# Side-chain replacements in a minibinder against a FadR family regulator

The target is a FadR family transcriptional regulator from Actinomycetes.

Target sequence: MSKGAVMNDTPLAEGADRPRLSRTHTQIVEMIGRRIVLGEYPVGSIVPREEDLVAELLVGRGVIREAIRVLASKGLLESRSKRGTQVLPSDQWHMLDPEVLSWRSTAEIDLKLLRDVADLRAMIEPAACAHAAVRAADSEVSLISALAREMKLVEGDAATFIEVDMQFHRALFAAAHNDLLMQIGAAIEVGLRLSREVTVSMGHGSRAEEHLEIANAIAARSAVQAQKAMSRLLIASQSDIESVLGRGWARDAGTPDPA

Starting binder: MPRPDLEALAREFERRLERNPQANAAVAAWAATGGTSDEEERDLQLHMFFQIGLFLFRVSARYGLTDAERKRFQDLLVEAAERFVARARARQ

Backbone model:
């Protein structure tokens, strides 16, 4: 254990000793999970055996076995004693698992999923805001207010705006102090992010003012005002989507709407 | 150093639509009505809107497109989607 270590003891040998392990466990779970949820492995079919997946994906057998276990815990797969590992019907998939939702939405738009998320938001988010107005610690109120103000400052930068918007919604759900709402909020975020990426790119407004109204209602500790403010944001967001449908999917989406 | 080739990226978008099972299914569902169902046409339009908007967002963010470049690229993506829809309908 001598010196000289700081300069160049970075072990190139670690990478060189395992060239066949080019993918991480997480990457393998995602690859197989996406094949299932996008239908490359159809419902009811038998997935390739572990040995075949090892050869195809060039990872260790333990990586494949653990990936299968993770996917089974999400309701996507089931091992059958004489039939191998079968893809389960989609009504058994853990649809509130953010990874499952992410796999369904990252490569493909699923309009039913987006509608289901919008319906869920309308049922839950106004009530979550009402709870936050009552239950939030003073520090949580301050964070929500700061995030709403930051949204206004960054609304000209779509990528940054979307990240701040996601942080605002996470802070809101956390301030409601209900562990189940936190889990539902994480699932909603997957659909919300996708919708925001599209609507912001197509020239619709940031809705920063509507977020400020929510933050102000929470700071005033008014459950009624917080619920109403969130409902107004949801109506405005739906109106953005419907205005695009009224114009079709072409033209003018990059033109700012009149104030 | 070189600006992105927006026309080449729009051709890549078109190729991605051609390989996209849900995009093809949306056209097939609409075409099965003879193009007369308002509901299926609305669903197809919404699907294309989200495909265009998502690709536009990701390319714009990756290359830092100016407003003028974004508007031109959007037009190119719309044209690519229109070509895709026409070809996919013809295959029905």

All structures and binding changes are computed from modelled interfaces, not measured.

## N20→R + F50→V + Q74→V

Binder loop residue N20 grazes target A107 and E108, F50 in helix 3 rests against target I109, L114 and V198, and Q74 in helix 4 meets target M202. The mutant is predicted to engage the target less strongly than the parent sequence. It yields no reliable complex. Valine may underfill the hydrophobic site at 50, though the other replacements could contribute.

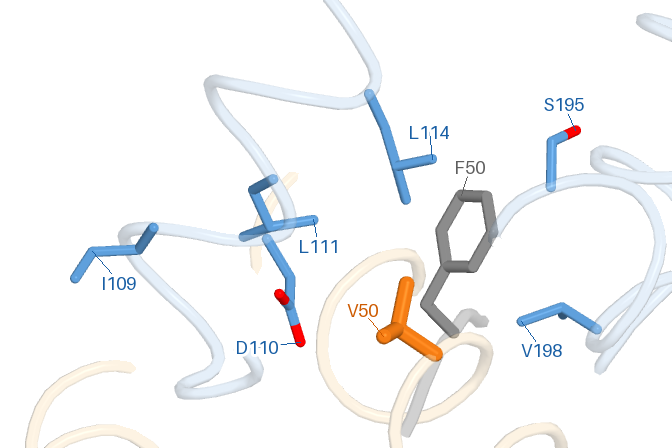
Binder F50→V near target I109, L114 and V198, with the old side chain gray, the new one orange and target residues blue. Dashes in these pictures mark polar contacts in a single prediction; a bond that most other predictions lack is treated as absent in the text.

## K71→R

Binder K71, in helix 4, has no consistent target contact. Predicted affinity roughly matches that of the parent sequence, which is retained. Arginine keeps the charge and likewise finds no partner. A hydrogen bond appears between the binder's G53 backbone and target S201, without evident benefit.

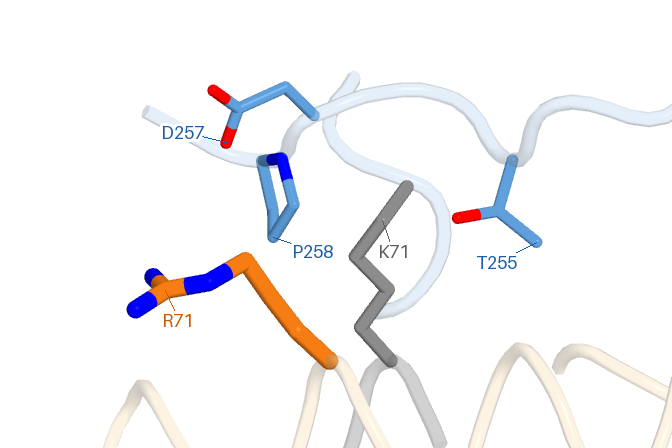
Binder K71→R with target T255, D257 and P258.

## F49→I + V78→F + A81→I

Binder F49 lies against target V198, M202 and V244, while V78 and A81 in helix 4 touch target W249. Modelled engagement likely remains steady, and the parent sequence stays. I49 loses V198, which binder L54 picks up. F78 meets M202 instead of W249, and I81 keeps W249. These nonpolar exchanges may offset one another.

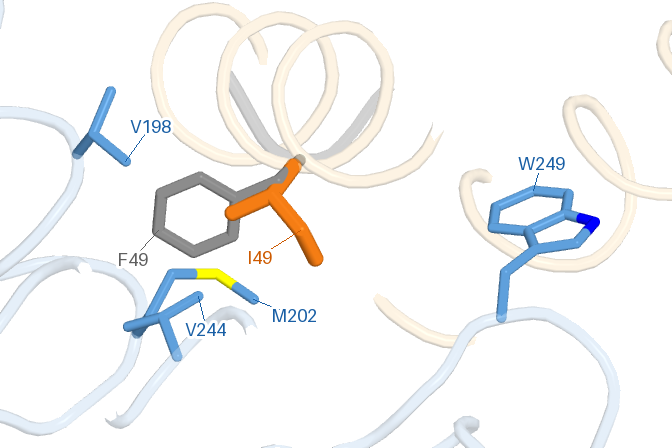
Binder F49→I with target V198, M202, V244 and W249.

## R42→K + F49→D + I52→L

In binder helix 3, R42 touches target L245, F49 covers target V198, M202 and V244, and I52 meets target M202 and W249. The predicted call is worse, with no dependable binding arrangement. The other replacements are conservative, so suspicion falls on D49, whose charge would be costly to bury among nonpolar side chains.

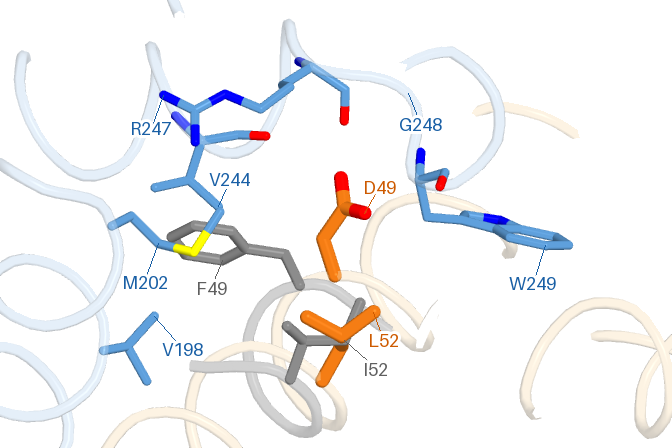
Binder F49→D + I52→L near target V198, M202, V244 and W249.

## H47→Y + F49→Y

Binder H47 contacts target I109, and F49 contacts target V198, M202 and V244. Computed affinity stands above that of the parent sequence, and both replacements are carried forward. Y47 keeps I109. Y49 preserves the ring's contacts and adds a hydrogen bond to target H204, a plausible but unisolated source of the gain. The improvement comes despite a lost salt bridge between binder R58 and target E197.

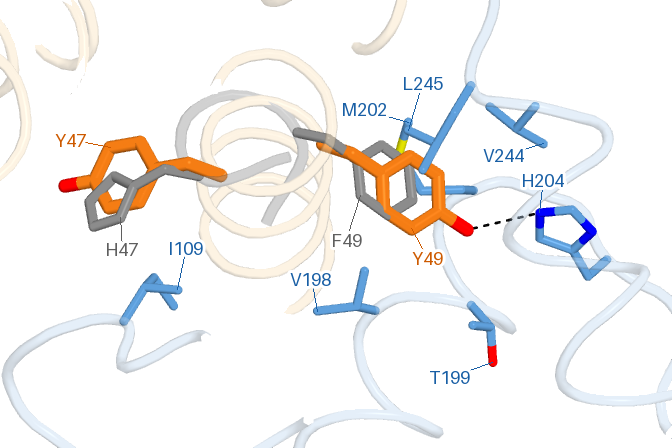
Binder H47→Y + F49→Y with target I109, V198, M202, H204 and V244.

## A26→H + Q45→N + Q74→K

Binder A26, in helix 2, has no regular partner. Q45 touches target W249 and hydrogen-bonds to the target's G246 backbone, and Q74 meets target M202. This mutant is expected to bind more strongly and becomes the parent sequence. H26 reaches L111 on the target, N45 hydrogen-bonds to W249, and K74 to the M202 backbone. Binder Y47 also gains a hydrogen bond to target E108. Added packing and polar contacts may share the credit.

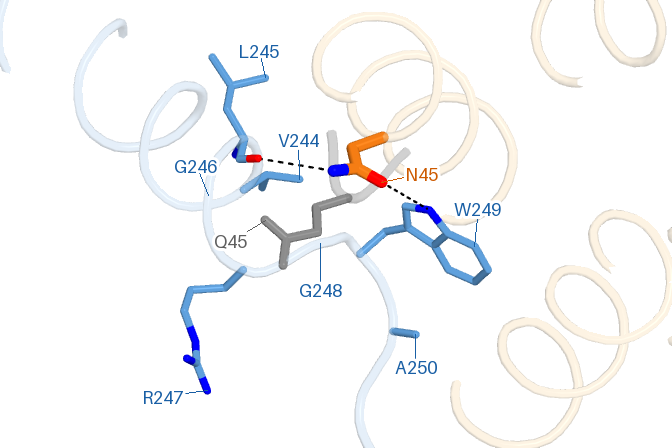
Binder Q45→N near target L245, G246 and W249.

## N20→P + R42→F + Q51→D

Binder N20 now hydrogen-bonds to target E108, R42 lies against target L245, and Q51 against target I109. Predicted affinity falls far below that of the parent sequence. The binder shifts on the target: P20 loses its contact, D51 only brushes I109, and F42 meets E242 and L245. Proline cannot donate a hydrogen bond, and the changes at 42 and 51 make the binder more negative near acidic target residues. Either effect could matter.

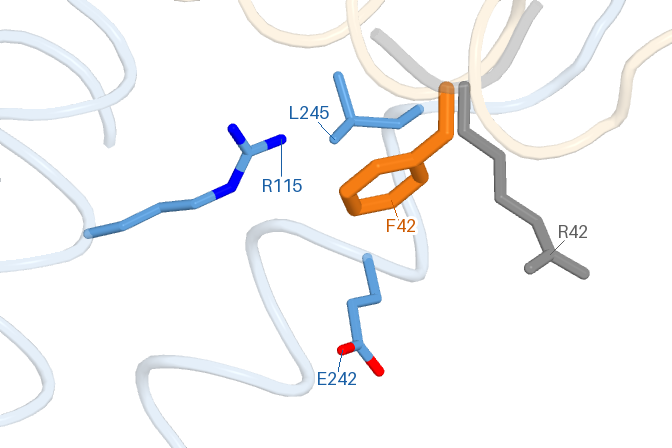
Binder R42→F with target R115, E242 and L245.

## F50→L + R62→K

Binder F50 sits against target I109, L114 and V198, and R62 forms a salt bridge with target E14. Engagement likely fades in the model. L50 keeps the same neighbours, but K62 loses the bridge. Binder N20, Q22 and Y47 all release target E108, while new contacts form at target R247, A250 and R251. Leucine may fill the site less fully than a ring, although the lost polar contacts could also be responsible.

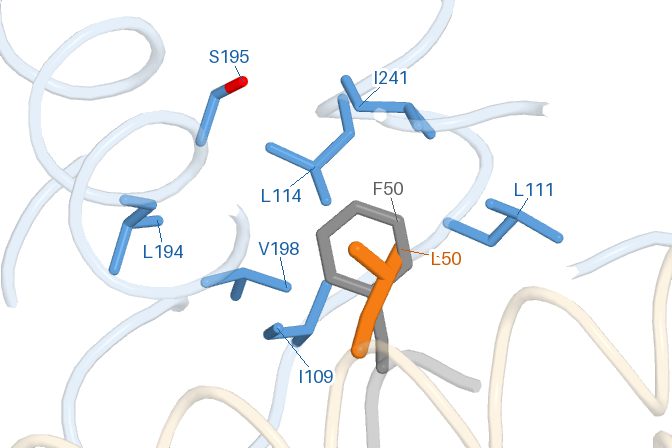
Binder F50→L among target I109, L111, L114 and V198.

## M48→K + I52→T + A61→E

In binder helix 3, M48 touches target W249, I52 touches target M202 and W249, and A61 has no stable contact. The predicted call is better, and the mutant becomes the parent sequence. K48 and T52 keep those partners, while E61 skims target A158 and A159. Binder K74 trades its backbone hydrogen bond from target M202 to A250, binder G53 and F57 gain target S201, and Y47 loses its bond to target E108. Lysine's methylenes and threonine's methyl may preserve packing while suiting a partly exposed edge, but the contacts single out no cause.

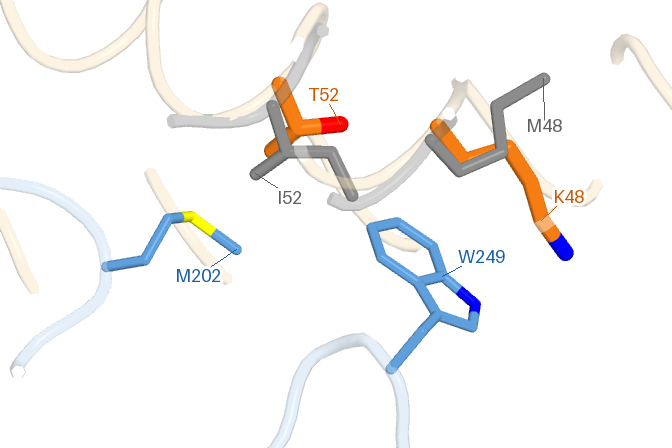
Binder M48→K + I52→T beside target M202 and W249.

## E12→M + Y47→W + F50→Y

Binder E12, in helix 1, lacks a lasting contact. Y47 meets target I109 and L111, and F50 meets both plus L114 and V198. Expected affinity stands about level with that of the parent sequence, which is kept. M12 remains unengaged and both new rings keep their neighbours. W47 and binder Q51 add hydrogen bonds to the target backbone at I109, without net gain. Both sites appear to accept alternative aromatics.

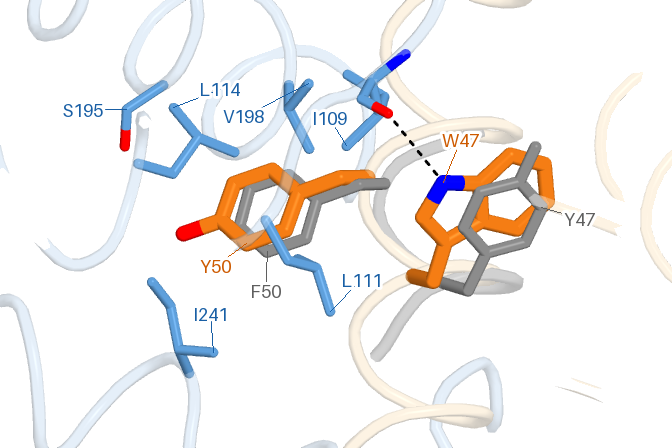
Binder Y47→W + F50→Y with target I109, L111, L114 and V198.

## R16→N + Y47→K + V78→W

Binder R16, in helix 1, lightly touches the target's N-terminal segment. Y47 covers target I109 and L111, and V78 meets target W249 and A250. The mutant is predicted to engage the target far less strongly than the parent sequence. N16 loses contact, and K47 bonds to the I109 backbone but gives up the ring's packing. W78 touches W249, yet binder N45, K48 and T52 all lose it. The bulky indole may displace W249, compounding the loss at 47.

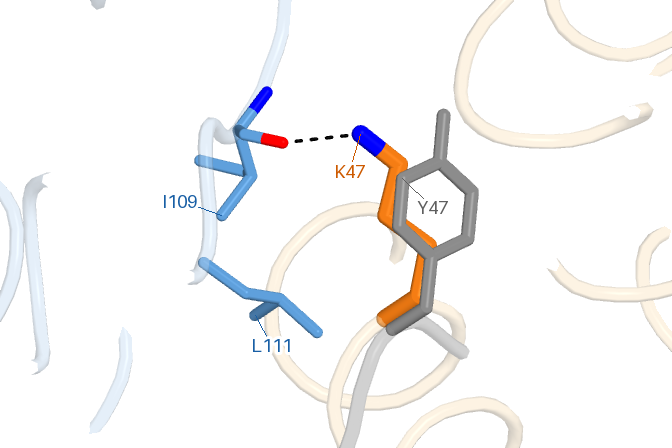
Binder Y47→K beside target I109 and L111.

## R16→I + Y49→S + R58→M

Binder R16 grazes the target's N-terminus, and Y49 spans target V198, M202, H204, V244 and W249. R58 touches target M7 and again pairs with E197. Computed affinity drops sharply relative to the parent sequence, and no credible complex emerges. Serine probably leaves the large site at 49 unfilled. Methionine cannot form the salt bridge, although an earlier mutant improved without it.

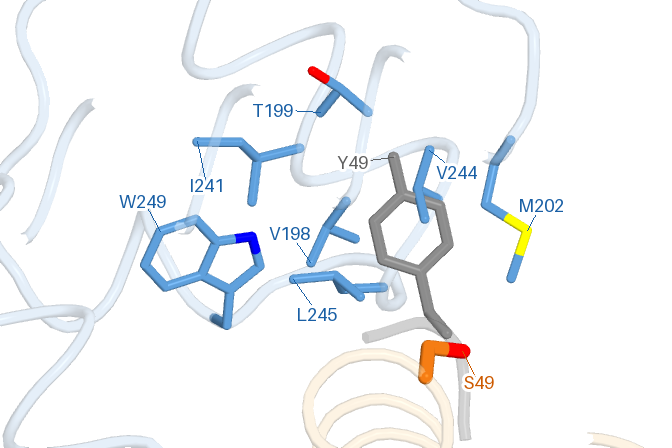
Binder Y49→S near target V198, M202, V244 and W249.

## Y47→A + L56→F + V59→F

In binder helix 3, Y47 covers target I109 and L111, L56 touches target S201, and V59 has no persistent partner. Modelled engagement likely weakens greatly, and the binder finds no convincing placement. Alanine removes the ring at 47, while the added phenylalanines may crowd the interface or the binder's own fold. These effects cannot be separated.

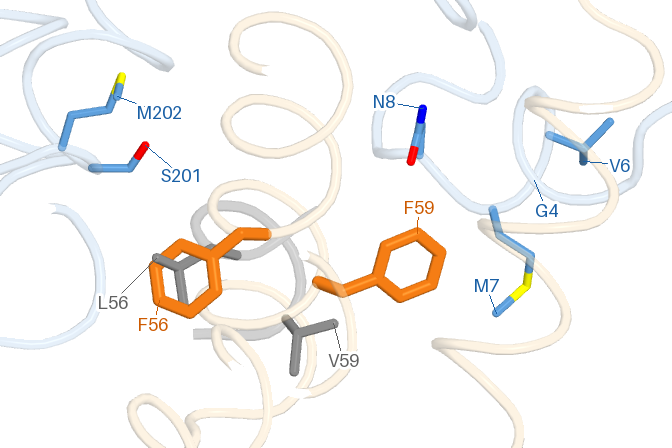
Binder L56→F + V59→F near target M7, N8, S201 and M202.

## L9→M + R62→H + R70→H

Binder L9, R62 and R70, in helices 1, 3 and 4, have no consistent target contacts at this stage. The predicted call is no real difference, so the parent sequence stays. M9 brushes target L12, H62 meets target M7, and H70 hydrogen-bonds to the target's S201 backbone. These contacts may be too peripheral to add much.

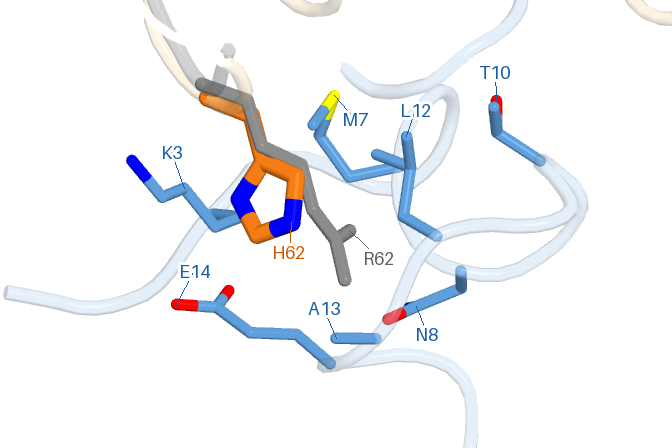
Binder R62→H near target M7, N8 and E14.

## A81→V

Binder A81, in helix 4, touches target W249. Predicted affinity stands above that of the parent sequence, and the replacement is kept. V81 retains W249, and binder N45 gains target L245, while binder G53 and F57 lose target S201. Valine's extra methyl groups probably fit the indole more snugly. Size alone may not suffice, since I81 brought no net gain alongside other replacements.

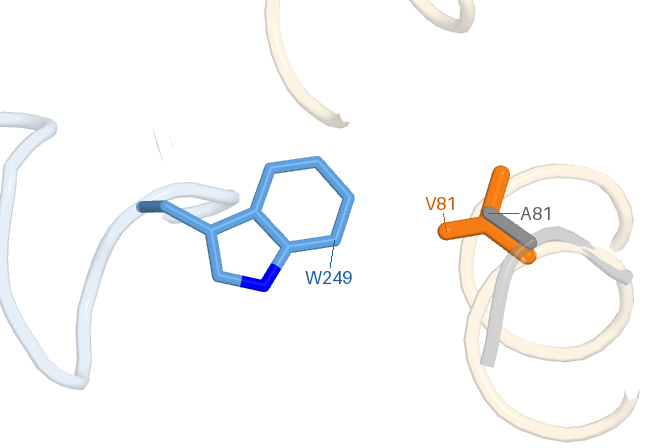
Binder A81→V beside target W249.

## The final design and the target's preferences

The best design carries A26→H + Q45→N + H47→Y + M48→K + F49→Y + I52→T + A61→E + Q74→K + A81→V. It is predicted to bind far better than the starting binder, with a confidently modelled interface.

Final binder: MPRPDLEALAREFERRLERNPQANAHVAAWAATGGTSDEEERDLNLYKYFQTGLFLFRVSERYGLTDAERKRFKDLLVEAVERFVARARARQ

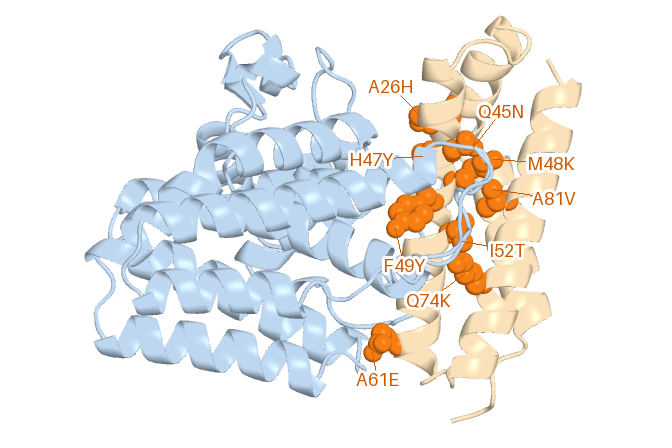
The final complex, with the target pale blue, the binder pale orange and side chains that differ from the start as orange spheres.

The predictions favor an interface centred on binder helix 3. L46, Y47 and F50 cover the hydrophobic surface formed by target I109, L111, L114, V198 and I241, and aromatics fare best at 47 and 50. Position 49 suits a large, mostly nonpolar side chain against target V198, M202 and V244, with tyrosine also reaching H204.

Target W249 is best surrounded by modest or flexible binder side chains: N45, K48, T52, V78 and V81. Only valine at 81 shows an individually isolated gain. At the edges, the favored design pairs binder N20 with target E108, D43 with target R115, and K74 with target D252 and nearby backbone.

Replacements to avoid, all implicated only in combination, are lysine or alanine at 47, aspartate or serine at 49, smaller aliphatics at 50, tryptophan at 78, and N20→P + R42→F + Q51→D together. Extra peripheral contacts do not reliably improve predicted binding.